# Minibinder design against the AbiEi antitoxin C-terminal domain-containing protein

The target is the AbiEi antitoxin C-terminal domain-containing protein from Bacteroidales.

Target sequence (possibly a single domain): MCIEDQLKKNGFVSTQGLTDWQEQQLQASVRKGEAMRLKNGVYAHIDALAGTMVDIRLIVPNGILCLWSAWSVYNLTTQIPNAYYVAIKRSRKVVLPEYPEFQLIYQSDKLLSIGATRKEIQGYDVPIFDVERSVCDVVKYRNKAGIDVMAEVLQAYLKRPDKNISLLMDYASKLRIRNTLNHYLEAWL

Starting binder sequence: HDDDDDDDDEKKKKAKKIIKKLQKINKPLRKIFVLGLLEAKKLKDEYGLSDKQVKAIKKVLRDIHRFFEKKINKMYRKQRKKLLQ

Backbone model:
């Protein structure tokens, strides 16, 4: 399979390990208007960039999808994310592409491990916080999200048949927001 | 729970179908915007436009794209509310 067919099939390609000829083929695809060079070493097919999910692992190495992006994946809010929200280690420096738009959320290594998982979304293996961690995040980042979004996320979570309150409270303790979470659950339930 | 349960399932199935159709409209719009960004880059390389001129063109493209996305996303939100009920 040539690199152009691989790009069309997978949507995104890293140039790591490619020959000069293969990279020339990618550059030719860009000149034809079939691909875009997102950043150094990363190419995307135009059709993939038109989609609603992208290859987070390739674009933001070691990033974890969070906040509005995760809430949207789990149907916890009616709001549509205006960017890909991605949590990364505080010490990491990442070159972002001009498009699509990313919002980086810097966190300590300790916090990044809480509820980190992977989910297949539109054919991509997406690092993402699980449902319970994503709910905790609406409380932790309530000043950024706002009261209306927090209420919507909490109420939507409690209606889920797959909810795990024990895990939620365990995460809330580790994130040091257990008392705050309890306060809002009592006020709005 | 009998008639109410059936109505809820039917509402959610219809909302999911409408959401899929709205996503089909958004995809070509995003593709046009991406192609527009590629053309703006060529204007710099081939015609010698300044970085400032290219940034202005890209800003116009982004503003137009966000305008259409906002209108379509408003319809998405109406259908997503039915899924959260």
């Amino acid at each position: 399979m040539c690199i152009e067919d691989q790009l069309k099939k997978n949507g995104f390609v890293s140039t790591q390990g490619l020959t000069d000829w293969q990279e020339q083929q990618l550059q030719a695809s860009v000149r034809k208007g079939e691909a875009m060079r997102l950043k150094n070493g990363v190419y995307a097919h135009i059709d993939a960039l038109a989609g609603t999910m992208v290859d987070i692992r390739l674009i933001v190495p070691n990033g974890i999808l969070c906040l509005w992006s995760a809430w949207s994946v789990y149907n916890l809010t009616t709001q549509i994310p205006n960017a890909y929200y991605v949590a990364i280690k505080r010490s990491r420096k990442v070159v972002l592409p001009e498009y699509p738009e990313f919002q980086l959320i810097y966190q300590s290594d300790k916090l990044l491990s809480i509820g980190a998982t992977r989910k297949e979304i539109q054919g991509y293996d997406v690092p993402i916080f699980d449902v319970e961690r994503s709910v905790c995040d609406v409380v932790k980042y309530r000043n950024k999200a706002g009261i209306d979004v927090m209420a919507e996320v909490l109420q939507a979570y409690l209606k889920r048949p797959d909810k795990n309150i024990s895990l939620l409270m365990d995460y809330a303790s580790k994130l040091r927001i257990r008392n705050t979470l309890n306060h809002y659950l009592e006020a709005w339930l | 729970h009998d008639d109410d349960d059936d109505d809820d399932d039917e509402k959610k199935k219809k909302a999911k179908k409408i959401i899929k159709k709205l996503q089909k409209i958004n995809k070509p719009l995003r593709k046009i915007f991406v192609l527009g960004l590629l053309e703006a880059k060529k204007l710099k390389d081939e015609y010698g436009l300044s970085d400032k001129q290219v940034k202005a063109i890209k800003k116009v493209l982004r503003d137009i794209h966000r305008f259409f996305e906002k209108k379509i996303n408003k319809m998405y939100r109406k259908q997503r509310k039915k899924l959260l009920q």

None of these binders has been made or assayed; all structures and binding effects are computed predictions.

Round 1. The swaps p.Arg80Lys and p.Leu84Met, near the end of the binder's second helix, give much higher predicted affinity than the starting design. Arg80 hydrogen-bonds to the backbone of target Thr77 and rests on target Ile80, whereas Lys80 lies against target Thr78. Met84 keeps leucine's contacts with target Thr77 and Thr78 and trades Glu152 for Leu76, plausibly a better partner for a nonpolar side chain. Either swap could be responsible, and both enter the baseline, the best design so far.

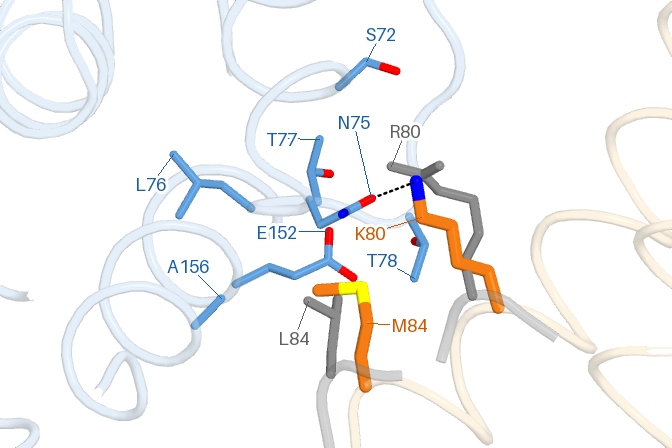
Swaps p.Leu84Met and p.Arg80Lys, with old side chains in gray, new ones in orange and target residues, including Leu76, Thr77, Thr78 and Glu152, in blue. Here and below, any dashes link polar atoms that lie close in one sampled model; the text counts only contacts that most of the models share.

Round 2. With p.Lys58Tyr and p.Arg77Glu in the second helix, predicted binding is greatly reduced. Tyr58 still touches target Glu98 but cannot form lysine's salt bridge. Glu77 loses arginine's hold on the target loop at Thr78, Gln79 and Ile80, and binder Tyr76 and Lys81 also leave that loop. Neither swap is kept.

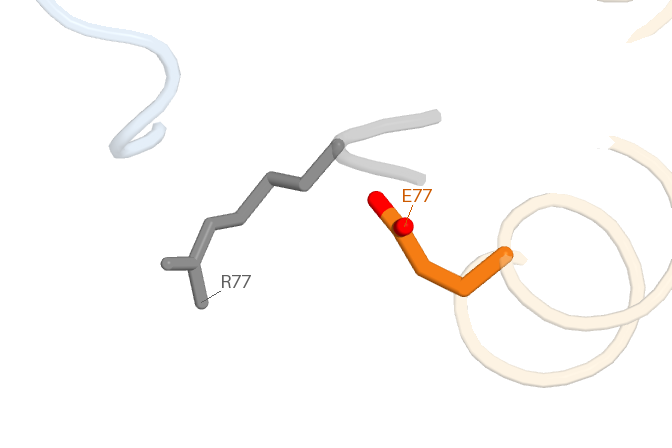
Swap p.Arg77Glu, with the old binder overlaid on the new pose and no target residue near enough to draw.

Round 3. Combining p.Lys58Met, p.Arg77Lys and p.Lys81Asp in the same helix lowers predicted affinity. Uncharged Met58 meets target Glu98 without a salt bridge, and Asp81 loses contact with target Thr78. Lys77 only grazes that threonine, suggesting that positive charge alone may not replace arginine's longer reach and flat end group. The baseline stands.

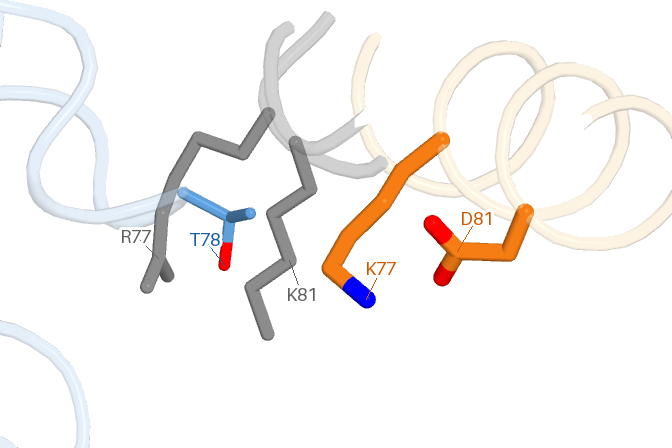
Swaps p.Arg77Lys and p.Lys81Asp beside target Thr78, with the old binder overlaid on the new pose.

Round 4. Predicted affinity is lower with p.Asn73Val in the second helix and p.Gln85Glu at the binder's tail. Val73 touches target Ile80 as asparagine does, but binder Arg77 loses its own contact there. Glu85 gives up glutamine's faint contact with target Lys159. These small shifts do not clearly explain the result, and both swaps are dropped.

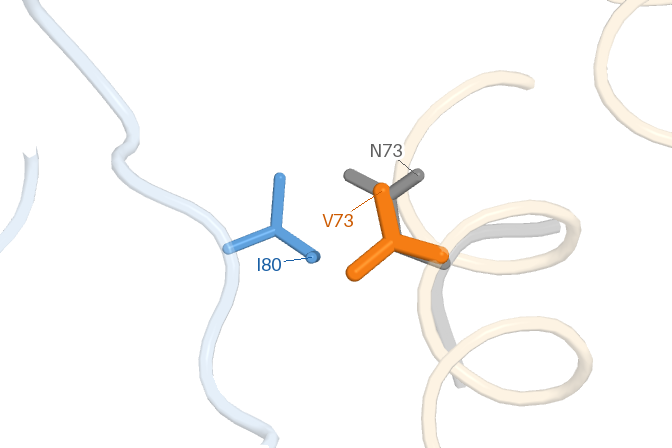
Swap p.Asn73Val beside target Ile80.

Round 5. In the first helix, p.Arg30Tyr and p.Phe33Glu sharply reduce predicted binding. In the baseline, which is retained, Arg30 hydrogen-bonds to the backbone of target Ala50 and Phe33 leans on target Tyr99. The variant cannot be placed reliably on the target, so its contacts are unknown. Replacing an aromatic ring with a charge beside that tyrosine is one possible cost.

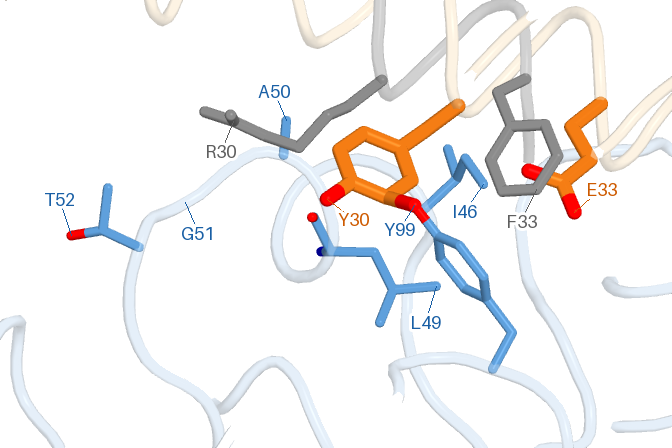
Swaps p.Arg30Tyr and p.Phe33Glu with target residues including Ala50, Gly51 and Tyr99.

Round 6. The pair p.Leu38Trp and p.Arg77Asp, one in each helix, gives much lower predicted affinity. Leu38 fits against target Gly33, Met36 and Ile46; the bulkier tryptophan keeps only Gly33, though it hydrogen-bonds to the backbone of target Val30. Short Asp77 hydrogen-bonds to target Thr78 but lacks arginine's packing along the loop. The new bonds apparently cannot repay the lost packing, and the pair is discarded.

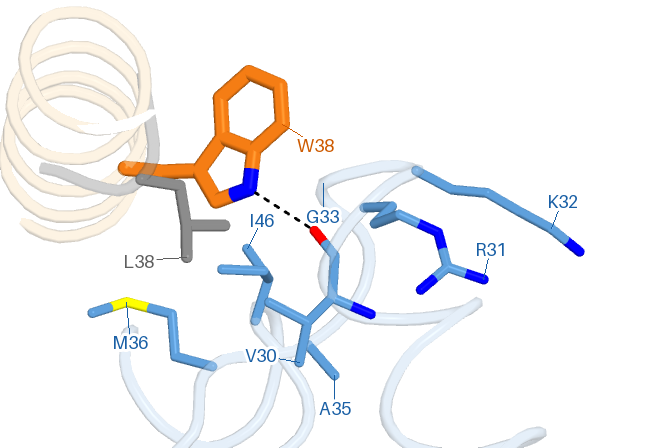
Swap p.Leu38Trp with target residues including Val30, Gly33, Met36 and Ile46.

Round 7. Predicted binding is strongly reduced by p.Arg77His and p.Lys80Asn in the second helix. His77 merely brushes target Gln79, while Asn80 stays against target Thr78. Farther away, binder Lys42 loses its hydrogen bond to the backbone of target Arg31. Losing arginine's coverage of the loop is a likely contributor, though it is not isolated here. The baseline stays.

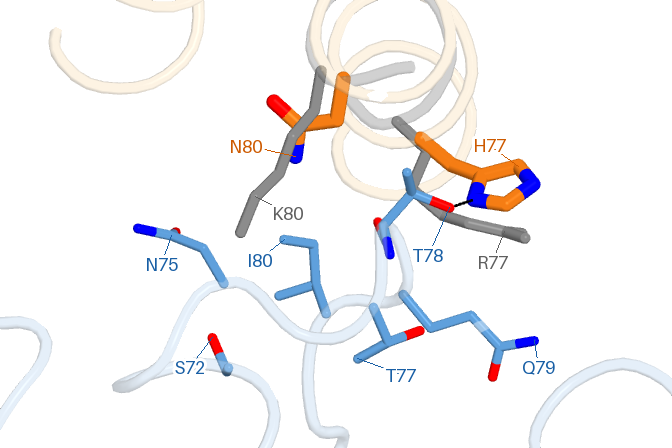
Swaps p.Arg77His and p.Lys80Asn with target residues including Thr78, Gln79 and Ile80.

Round 8. Pairing p.Lys42Leu in the first helix with p.Lys58Tyr in the second lowers predicted affinity. Leucine's side chain cannot donate lysine's hydrogen bond to the backbone of target Arg31. Tyr58 hardly reaches target Glu98, which loses its salt bridges to binder positions 58 and 62. The missing polar contacts probably account for the decline, and neither swap is carried forward.

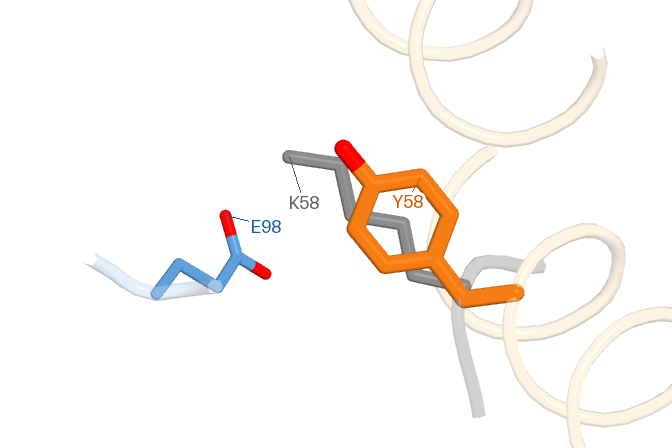
Swap p.Lys58Tyr beside target Glu98.

Round 9. With p.Lys31Gln in the first helix and the reversion p.Lys80Arg, predicted affinity is much lower. Lys31 lies along target Ile46 and forms a salt bridge with target Asp47; neutral Gln31 does neither and shifts to target Ala50, which binder Lys27 leaves. Arg80 exchanges packing against target Thr78 for hydrogen bonds to target Asn75 and the Thr77 backbone. Either exchange could be costly, and the baseline keeps both lysines.

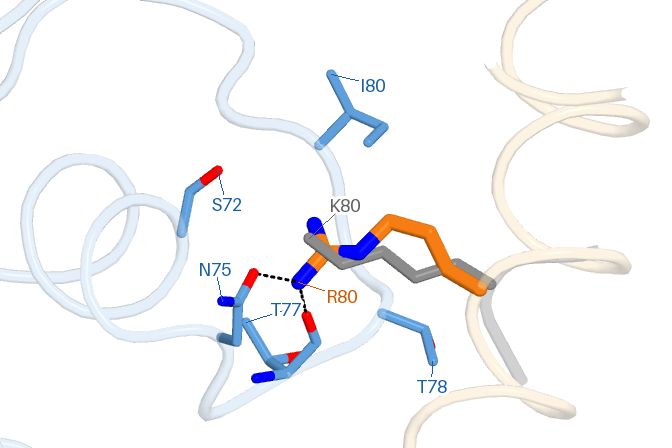
Swap p.Lys80Arg with target residues including Asn75, Thr77 and Thr78.

Round 10. The first-helix swaps p.Phe33Met, p.Leu35Phe and p.Leu38Arg greatly reduce predicted binding. Met33 still meets target Tyr99, but Phe35 loses leucine's contact with target Ile46. Arg38 hydrogen-bonds to the backbone of target Gly33 while giving up Met36 and Ile46. This nonpolar target patch seems better served by the leucines, and the baseline is retained.

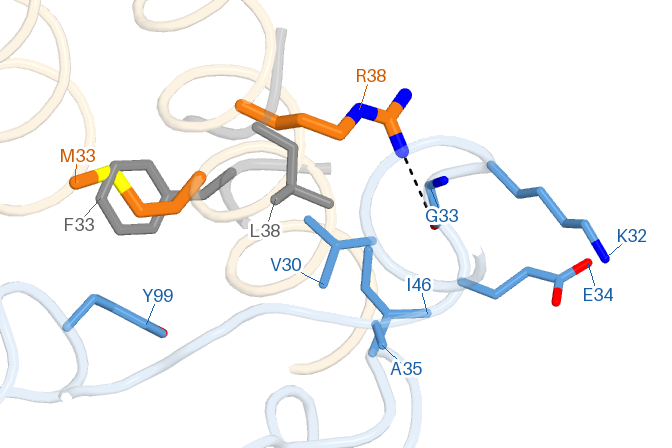
Swaps p.Leu38Arg and p.Phe33Met with target residues including Gly33, Ile46 and Tyr99.

Round 11. Predicted affinity is far lower after p.Phe33Ala and p.Leu38Lys. No dependable bound arrangement emerges, so only the old contacts offer clues. Alanine removes the ring that meets target Tyr99, and lysine puts a charge where leucine covers target Met36 and Ile46. Both plausibly weaken the first helix's nonpolar face, and neither is kept.

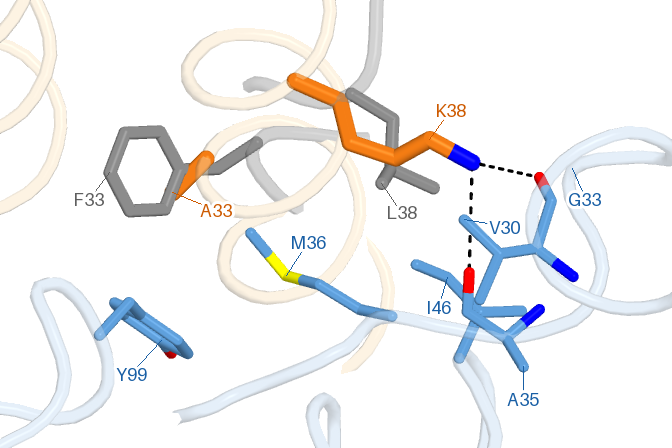
Swaps p.Leu38Lys and p.Phe33Ala with target residues including Met36, Ile46 and Tyr99.

Round 12. Together, p.Lys27Val and p.Val34Ile in the first helix improve predicted binding. Val27 touches target Ala50 more lightly than lysine does. Ile34 preserves valine's contacts with target Met36, Ile46, Leu49 and Tyr99 and, being a carbon larger, also reaches Ala50. Fuller filling of this nonpolar site is a reasonable explanation, although the swaps are not tested apart. Both join the baseline.

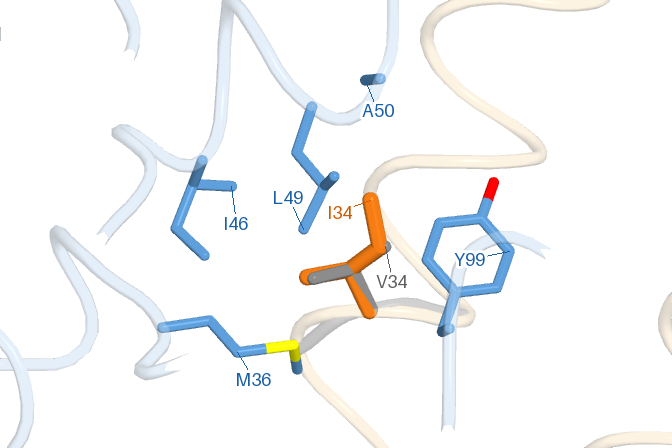
Swap p.Val34Ile among target Met36, Ile46, Leu49, Ala50 and Tyr99.

Round 13. In the second helix, p.Arg66Ile, p.Asn73Ala and p.Arg77Gln give lower predicted affinity. Position 66 loses its salt bridge to target Glu101, position 73 its contact with target Ile80, and position 77 its packing against target Thr78 and Gln79. None of the replacements engages the target steadily, and binder Tyr76 and Lys80 shed contacts too, suggesting a more loosely held helix. The swaps are dropped.

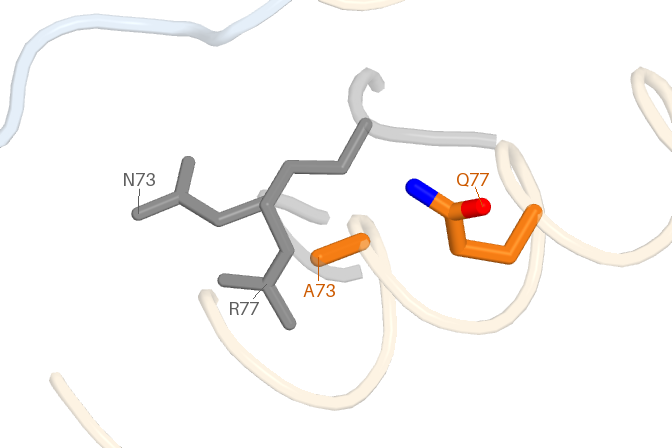
Swaps p.Arg77Gln and p.Asn73Ala, with the old binder overlaid on the new pose and no target residue near enough to draw.

Round 14. Across both helices, p.Arg30His, p.Asn73Asp and p.Tyr76Ser leave predicted binding much reduced. They replace the arginine bonded to the backbone of target Ala50, along with the asparagine and tyrosine resting on target Ile80. The modelled complex is too uncertain to show new contacts, but aspartate and serine would be expected to suit an isoleucine surface poorly. The baseline holds.

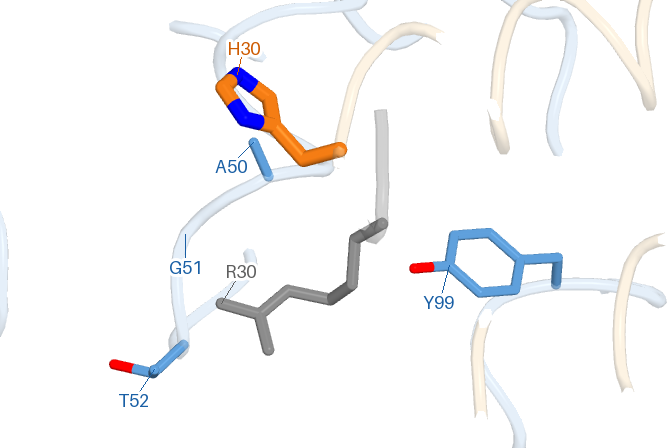
Swap p.Arg30His with target Ala50, Gly51, Thr52 and Tyr99.

Round 15. Predicted affinity is lower with p.Lys14Glu and p.Ala40Thr in the first helix. Neither position has a lasting target contact before or after. Far away, hydrogen bonds disappear between binder Lys80 and target Asn75, and between the binder's Met84 backbone and target Lys159. Local contacts do not explain the result, which may reflect an indirect effect on the binder's fold. Both swaps are set aside.

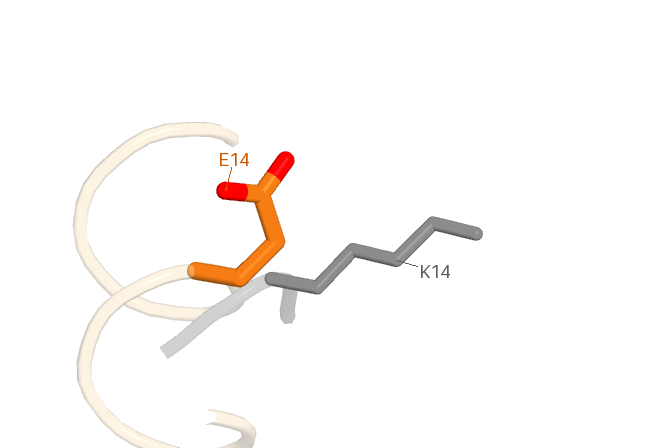
Swap p.Lys14Glu, with no target residue near enough to draw.

Round 16. The combination of p.Arg30Asn and p.Phe33Tyr in the first helix with p.Tyr76Met in the second gives higher predicted affinity. Asn30 keeps the hydrogen bond to the backbone of target Ala50, and also touches and hydrogen-bonds to target Tyr99. Tyr33 maintains the aromatic contact with that tyrosine, and Met76 stays on target Ile80. Elsewhere, binder Leu37 reaches target Glu98 and binder Arg62 forms a salt bridge with target Glu101, although the hydrogen bonds to target Asn75 and Lys159 are lost. A closer fit around target Tyr99 may explain the gain, but no swap can be credited alone. All three enter the baseline.

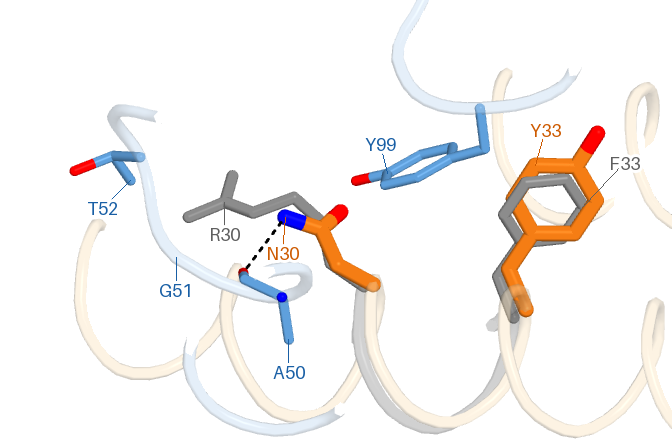
Swaps p.Arg30Asn and p.Phe33Tyr with target Ala50, Gly51, Thr52 and Tyr99.

Round 17. With p.Leu38Met and p.Lys81Gln, one in each helix, predicted binding is essentially unchanged. Met38 retains target Gly33 and Met36 and extends to target Val30 and Ala35, while binder Ile34 loses its contact with target Met36. Gln81 rests on target Thr78 as lysine does. Gains and losses may cancel, and the swaps are not adopted.

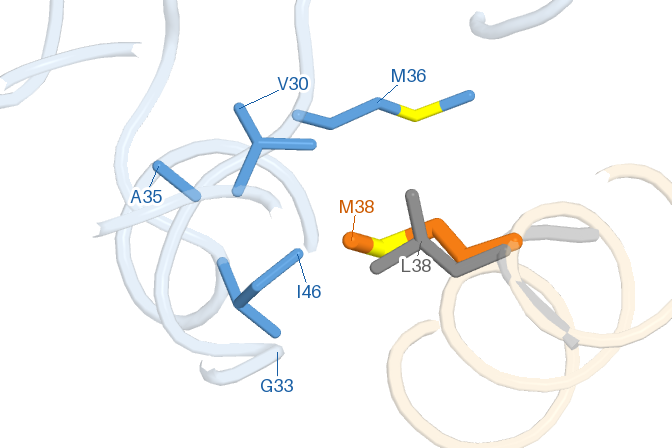
Swap p.Leu38Met with target Val30, Gly33, Ala35, Met36 and Ile46.

The best design overall comes from round 16 and also carries the swaps of rounds 1 and 12. Its predicted affinity is much higher than the starting design's, and its interface is modelled with confidence.

Final binder sequence: HDDDDDDDDEKKKKAKKIIKKLQKINVPLNKIYILGLLEAKKLKDEYGLSDKQVKAIKKVLRDIHRFFEKKINKMMRKQKKKLMQ

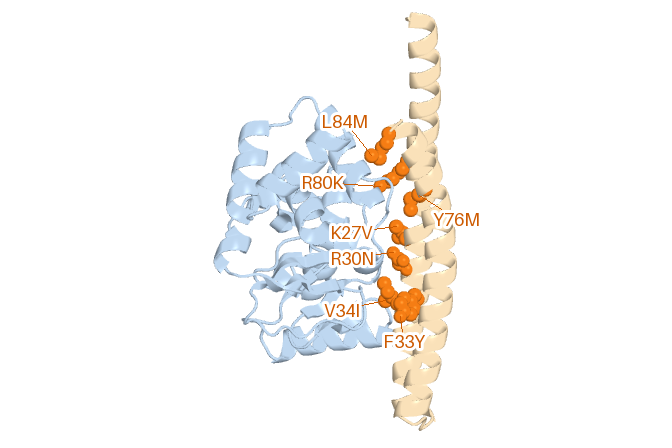
The whole final complex, with the target in pale blue, the binder in pale orange and side chains that differ from the start as orange spheres.

The predictions favor a largely nonpolar first-helix face against target Met36, Ile46, Leu49, Ala50 and Tyr99, although preferences at single positions are inferred from grouped swaps. On the binder, that means isoleucine at 34, an aromatic ring at 33, leucine at 37 and leucine or methionine at 38, with valine accepted at 27. Alongside these, the favored design has a short hydrogen-bonding asparagine at 30 and a lysine at 31 to pair with target Asp47.

On the second helix, the predictions favor positive side chains at 58, 62 and 66, facing target Glu98 and Glu101. The target loop from Leu76 to Ile80 is covered by binder Asn73, Met76, Arg77, Lys80 and Met84, with lysine or glutamine at 81. Every variant that replaces binder Arg77 or Lys58 has lower predicted affinity. The predictions also argue against a charge or a bulky ring at binder position 38, removing the ring at 33, and giving up broad packing for an isolated hydrogen bond.